User: The target is glutaredoxin from Campanilevirus: MITIMSKEGCPYCERAIKISEIRGVNHLVLKLGSDFSREEMIAKAPKGHETFPLILDHKDQPIGGFKEYSEWLVNGGK

The starting nanobody, numbered sequentially rather than by an antibody scheme, is: QVQLVETGGGLVQPGGSLRLSCTASGFTVSTRLMTWYRQAPGKQRELVAVIKVRTGKKNYTDSVRGRFTISRDNTKNMVYLQMNSLKPEDTAVYYCNVNMSSSWGQGTQVTVSS

Backbone model:
Amino acid sequence: MITIMSKEGCPYCERAIKISEIRGVNHLVLKLGSDFSREEMIAKAPKGHETFPLILDHKDQPIGGFKEYSEWLVNGGK
Amino acid sequence: QVQLVETGGGLVQPGGSLRLSCTASGFTVSTRLMTWYRQAPGKQRELVAVIKVRTGKKNYTDSVRGRFTISRDNTKNMVYLQMNSLKPEDTAVYYCNVNMSSSWGQGTQVTVSS
Repeated sequence: MITIMSKEGCPYCERAIKISEIRGVNHLVLKLGSDFSREEMIAKAPKGHETFPLILDHKDQPIGGFKEYSEWLVNGGK
Repeated sequence: QVQLVETGGGLVQPGGSLRLSCTASGFTVSTRLMTWYRQAPGKQRELVAVIKVRTGKKNYTDSVRGRFTISRDNTKNMVYLQMNSLKPEDTAVYYCNVNMSSSWGQGTQVTVSS
């Protein structure tokens, strides 16, 4: 299960969700404020990643943002 | 201080059931994202189940869907994982977690073996 840490008004978050739906990837969408704080997102992110989305793999390890997630999907989820 | 205590683990045969409990202190479980993770020997910890704060919407990793149920009891400030139809591959230390925190309790051992 992939985790998408998202916020309101985030086009790349919407794209990450959409590509997950299209590819049939089991995913969890979390929203800033209701599901986590900015501090919690930063703590899980790679150093220097403070933007949305942040995408985590099934082991809670950071994949990265939308670009990194797209590349990860092309590589068969690796 | 925020603390989570996992209980209810044990040794069961394949096909058996267990109910894990997560007792929370220092916060109210109804106001937070609550999750269950597990860590098998020699493997990384993995997400198992989640219950969202506002909607109570639940999601599960594919290998446990239909067998495990996450729930919470706001009056007791507890979160549960009902595990049915247990398999040897479910053997792990199980942890509950709050708001995707990097802070972990001791966990509870679940062993599924004949």

Reply: Every structure and effect on binding here is a prediction, presumably a reasonable guess, and none is measured.

User: What does L33A+R54K do to the nanobody?

Reply: It scores below the start, which remains the incumbent. In CDR1, A33 gives up leucine's contact with target L30 and touches target D35 instead. In CDR2, K54 loses arginine's contact with target S34. Either loss could be responsible.

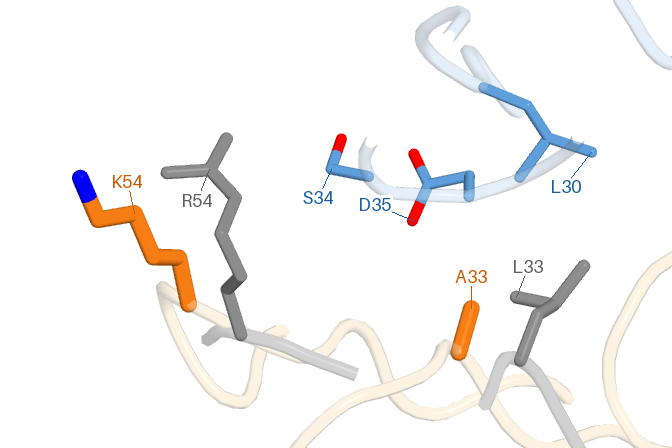
L33A+R54K near target L30, S34 and D35, with old side chains gray, new ones orange and target residues blue. Throughout, dashed lines are the polar contacts of just the one model drawn; the text counts only contacts that most of the models share.

User: And K52R, in CDR2?

Reply: It ranks about level, so K52 stays. Both side chains form a hydrogen bond to the backbone of target V29 and a salt bridge with target D35, suggesting that either long, positive residue serves.

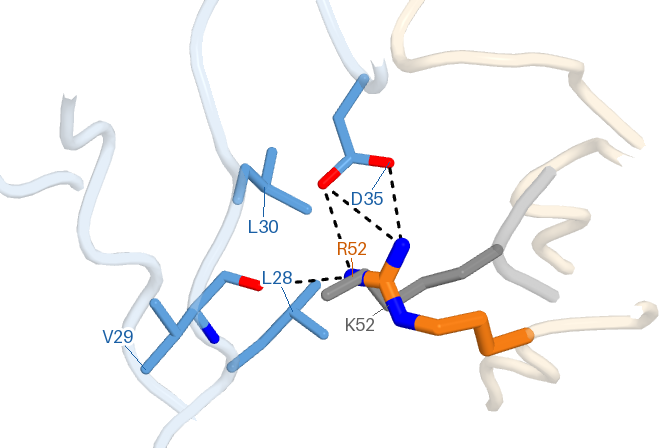
K52R beside target V29 and D35.

User: What about N59L?

Reply: The predicted effect is negative. This CDR2 position keeps touching target M1 and adds target L28, but leucine cannot make asparagine's hydrogen bond to the backbone of target H27. Binder D62 also stops packing against target N26. The added nonpolar contact apparently fails to cover these losses.

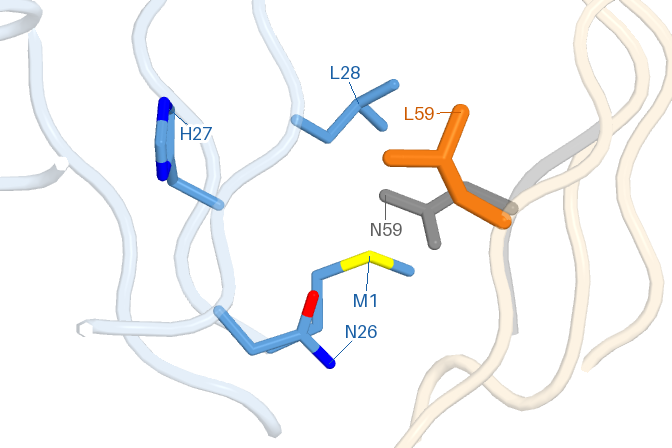
N59L among target M1, N26, H27 and L28.

User: How does L33V fare?

Reply: It scores about the same, and L33 stays. The shorter valine still reaches target L30 and also touches target D35, while binder V50 picks up target M1. Preserving that leucine contact may be why it is tolerated.

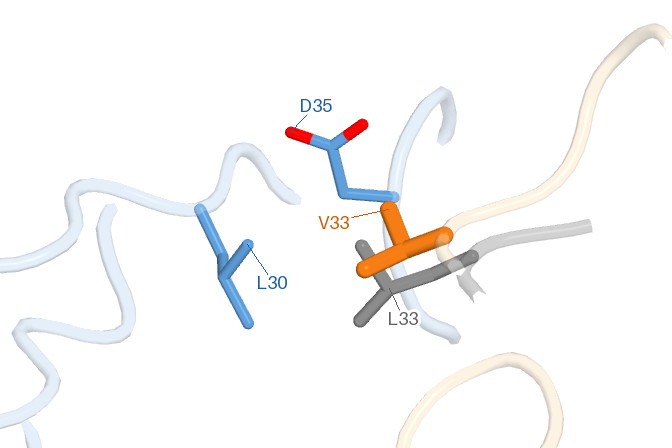
L33V beside target L30 and D35.

User: What happens with N99F, in CDR3?

Reply: The predicted effect is roughly neutral, leaving the incumbent in place. N99 only grazes target D35 and E40, whereas F99 rests against target L30. Binder M100 adds contacts with target M5 and E40, and binder Q44 hydrogen-bonds to target K59. These extra contacts bring no evident benefit.

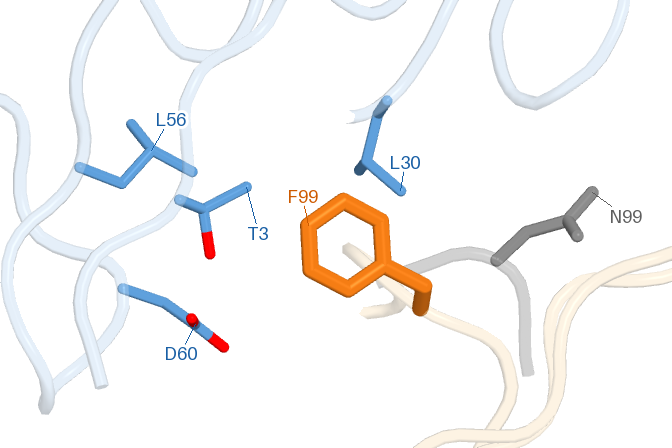
N99F near target L30, L56 and D60, with the old binder overlaid on the new pose.

User: And V53G, in CDR2?

Reply: This design ranks higher and becomes the incumbent. V53 only brushes target S34 and D35, and G53 has no lasting contact, so contacts do not explain the gain. Glycine may let the loop beside binder K52 adopt an easier conformation.

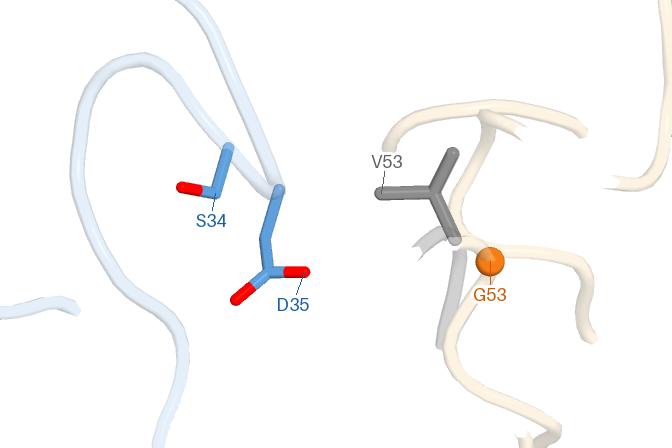
V53G near target S34 and D35.

User: What does N99G+M100R do?

Reply: It is predicted to boost binding, and both substitutions join V53G in the incumbent. G99 drops asparagine's marginal contacts. Where M100 lies against target L30 and K44, R100 hydrogen-bonds to target T3 and forms a salt bridge with target D60. Binder R32 also pairs with target E40, and binder L47 packs against target H58. The new charge pairs plausibly help, but neither substitution can be credited alone.

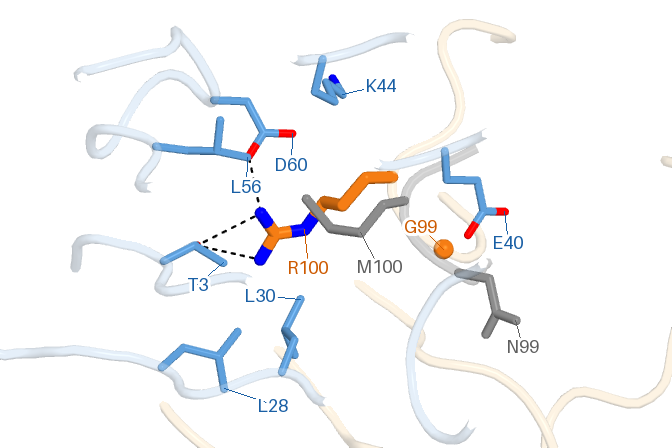
N99G+M100R among target T3, L30, E40, K44 and D60.

User: What about L33E+R100H?

Reply: It scores far below the incumbent. No reliable binding arrangement emerges, so the new contacts are unknown. Placing a charge where leucine meets the nonpolar target L30 may be costly, as may removing arginine's salt bridge with target D60.

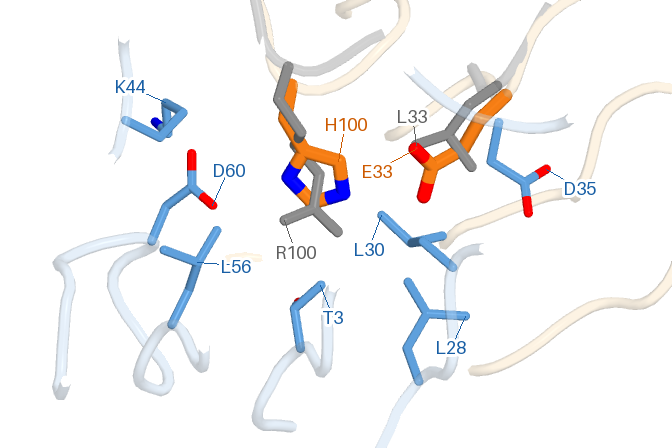
L33E+R100H with target T3, L30 and D60.

User: And R100H alone?

Reply: It ranks lower, though less severely. H100 touches target L30 and K44 and hydrogen-bonds to target D60, but lacks the salt bridge and the bond to target T3. The comparison suggests that L33E adds damage of its own to the pair.

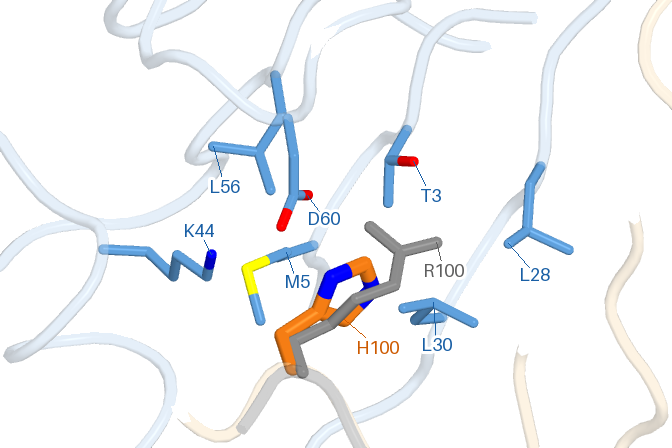
R100H among target T3, L30, K44 and D60.

User: How does K52P do?

Reply: The predicted effect is strongly negative. Proline makes no stable contact, giving up both the hydrogen bond to target V29 and the salt bridge with target D35. Its ring may also distort CDR2.

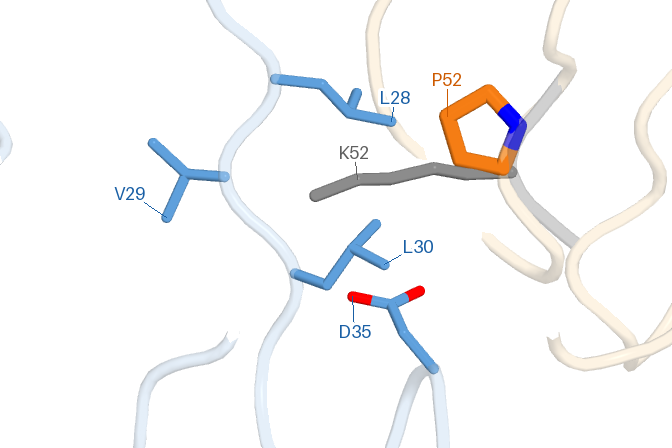
K52P beside target V29 and D35.

User: What about L33I+K52A?

Reply: This design ranks far lower. I33 keeps target L30 and adds target D35 and F36, but A52 is too short to engage and has neither charge nor a side-chain hydrogen-bond donor. Losing lysine is the likelier cause, although neither substitution is isolated.

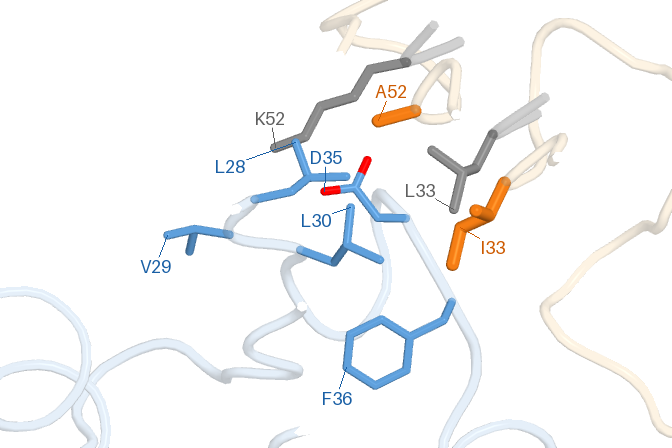
L33I+K52A near target V29, L30, D35 and F36.

User: And R100D?

Reply: It is predicted to diminish binding sharply. Aspartate loses arginine's bonds to target T3 and D60 and sits against target E40. A likely repulsion between negative charges thus replaces an attraction.

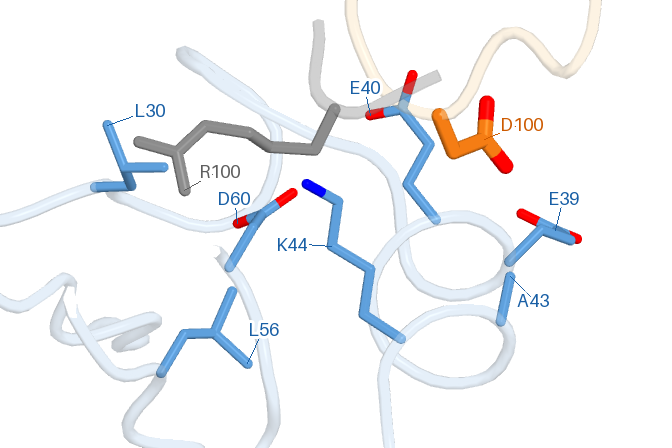
R100D among target E40, K44 and D60.

User: What does K52H do?

Reply: It scores far below the incumbent. H52 leans on target L28 and makes neither of lysine's bonds to target V29 and D35. Histidine is shorter and mostly uncharged, which supports the inference that this position needs reach and positive charge.

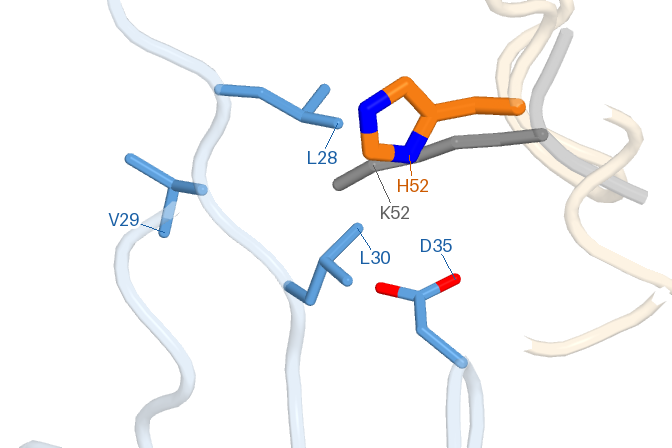
K52H beside target L28, V29 and D35.

User: How about R100Y?

Reply: It scores above the incumbent and replaces it, carrying G53 and G99 along. Tyrosine gives up the bonds to target T3 and D60, but nestles among target M5, L30, K44, L56 and D60, while its backbone hydrogen-bonds to target E40. Binder L47 also gains target D60, and binder V50 gains target M1. A broad ring with a polar tip seems to suit this nonpolar patch bordered by charges.

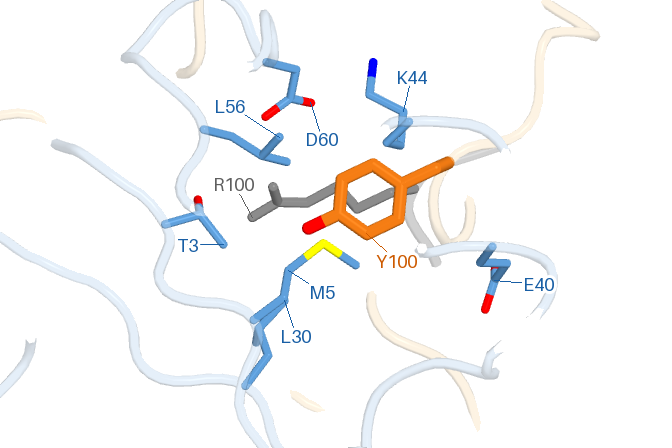
R100Y among target T3, M5, L30, E40, K44, L56 and D60.

User: And Y100L?

Reply: The predicted effect is large and negative. Leucine keeps target M5 and L30 but loses target K44, L56 and D60, along with the bond to target E40. Binder L47 also loses packing against target H58 and D60. Being nonpolar appears insufficient without tyrosine's size and shape.

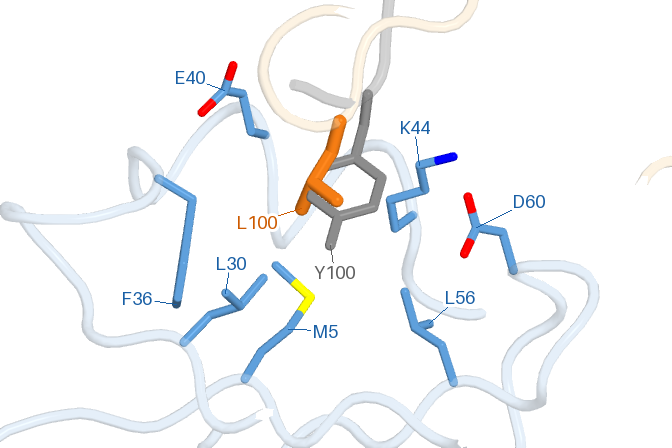
Y100L among target M5, L30, K44, L56 and D60.

User: What does L33V do on the current incumbent?

Reply: Here it ranks far lower. V33 now touches only target D35 and misses target L30. Binder Y100 loses target M5, and binder L47 loses packing against target H58 and D60, despite new contacts elsewhere with target S34 and K44. The same substitution is neutral in the starting design, so the remodelled loops may depend more on leucine's length.

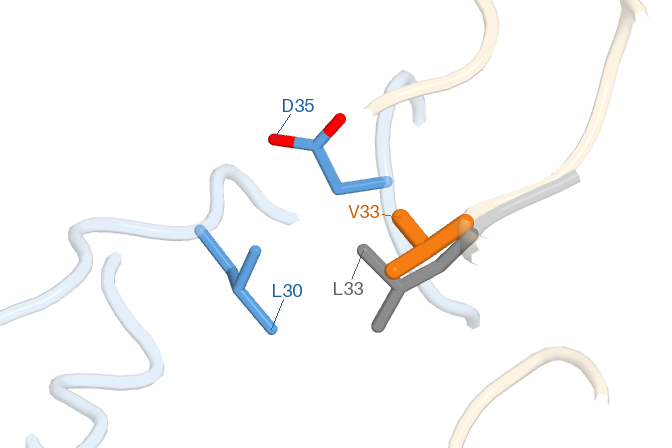
L33V near target L30 and D35.

User: What about G99W?

Reply: It is predicted to diminish binding greatly. G99 only skims target E40, whereas W99 lies against target M5, L30, K44 and L56, the patch that binder Y100 uses. The tyrosine loses target L30 and its backbone bond to target E40, suggesting that the two rings compete for one site.

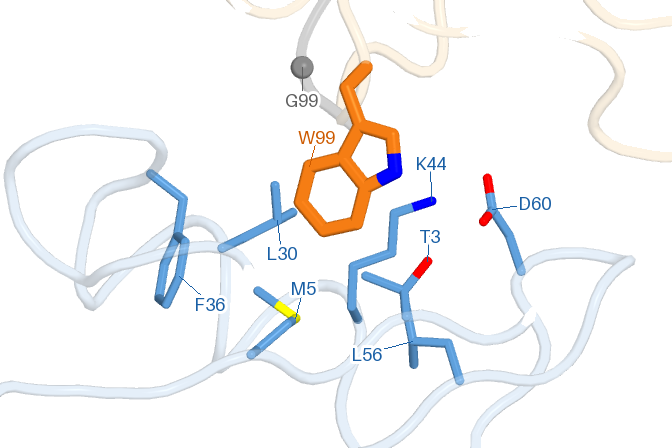
G99W among target M5, L30, K44 and L56.

User: And G99E+Y100I?

Reply: This design scores far below the incumbent. E99 touches target D35 and brings its negative charge close to target E40. I100 contacts target M5, L30, F36 and K44 but misses target L56 and D60. Binder R32, Y37 and Q44 lose their bonds to target E40, D60 and K59, respectively. Repulsion and the missing ring may both contribute.

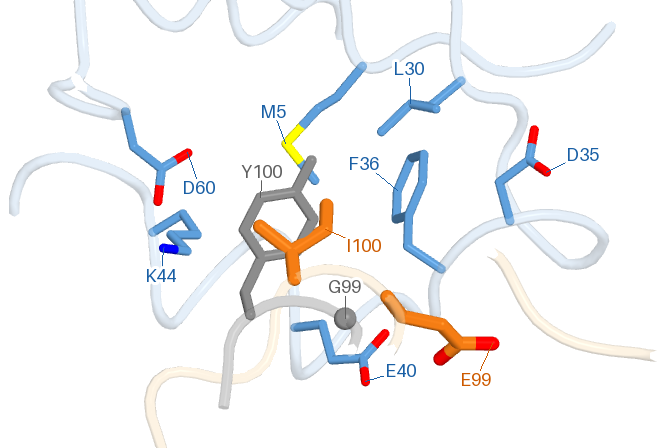
G99E+Y100I among target M5, L30, D35, F36, E40 and K44.

User: How does V50L+N59D fare?

Reply: It ranks far lower, with no dependable placement on the target. In the incumbent, these CDR2 residues both touch target M1, with V50 also against target L28 and N59 hydrogen-bonded to target N26 and H27. Leucine may crowd the site, and aspartate lacks asparagine's donor group, but their effects cannot be separated.

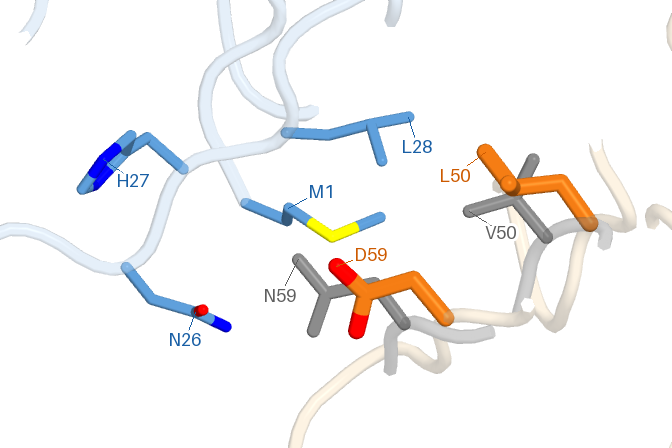
V50L+N59D with target M1, N26, H27 and L28.

User: Which design is best overall?

Reply: V53G+N99G+M100Y ranks far higher than the start and has a confidently predicted interface: QVQLVETGGGLVQPGGSLRLSCTASGFTVSTRLMTWYRQAPGKQRELVAVIKGRTGKKNYTDSVRGRFTISRDNTKNMVYLQMNSLKPEDTAVYYCNVGYSSSWGQGTQVTVSS

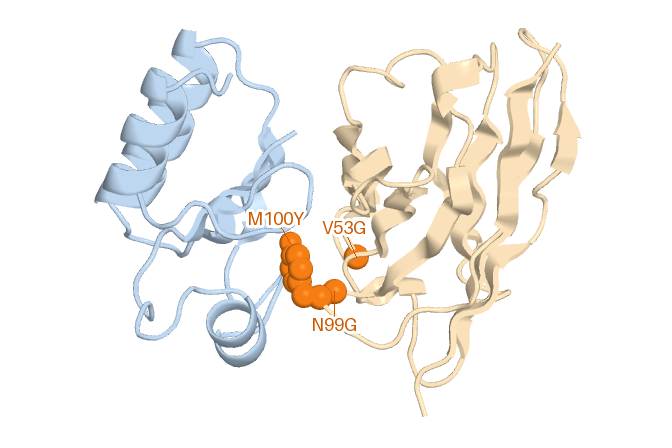
The final complex, with the target pale blue, the binder pale orange and side chains that differ from the start as orange spheres.

User: What does this target want from a binder?

Reply: The predictions favor tyrosine at binder position 100, covering the patch around target M5, L30 and L56, with leucine at 33 also reaching target L30. They favor a long, positive side chain at 52 for target D35 and the V29 backbone, and asparagine at 59 for the target H27 backbone. Glycine is preferred over valine at 53 and is compatible with the tyrosine at neighbouring position 99, though its benefit there is not isolated.

Supporting contacts, whose individual worth is untested, link binder R32 to target E40 and binder V50 to target M1 and L28. In the framework, Y37, Q44 and L47 hold the target loop from H58 to D60, while Y60, D62 and R65 hydrogen-bond to target N26.

The predictions disfavor acidic side chains near target E40, short or uncharged residues at 52, aliphatic replacements for Y100 and, once that tyrosine is present, a shorter residue at 33 or a bulky ring at 99.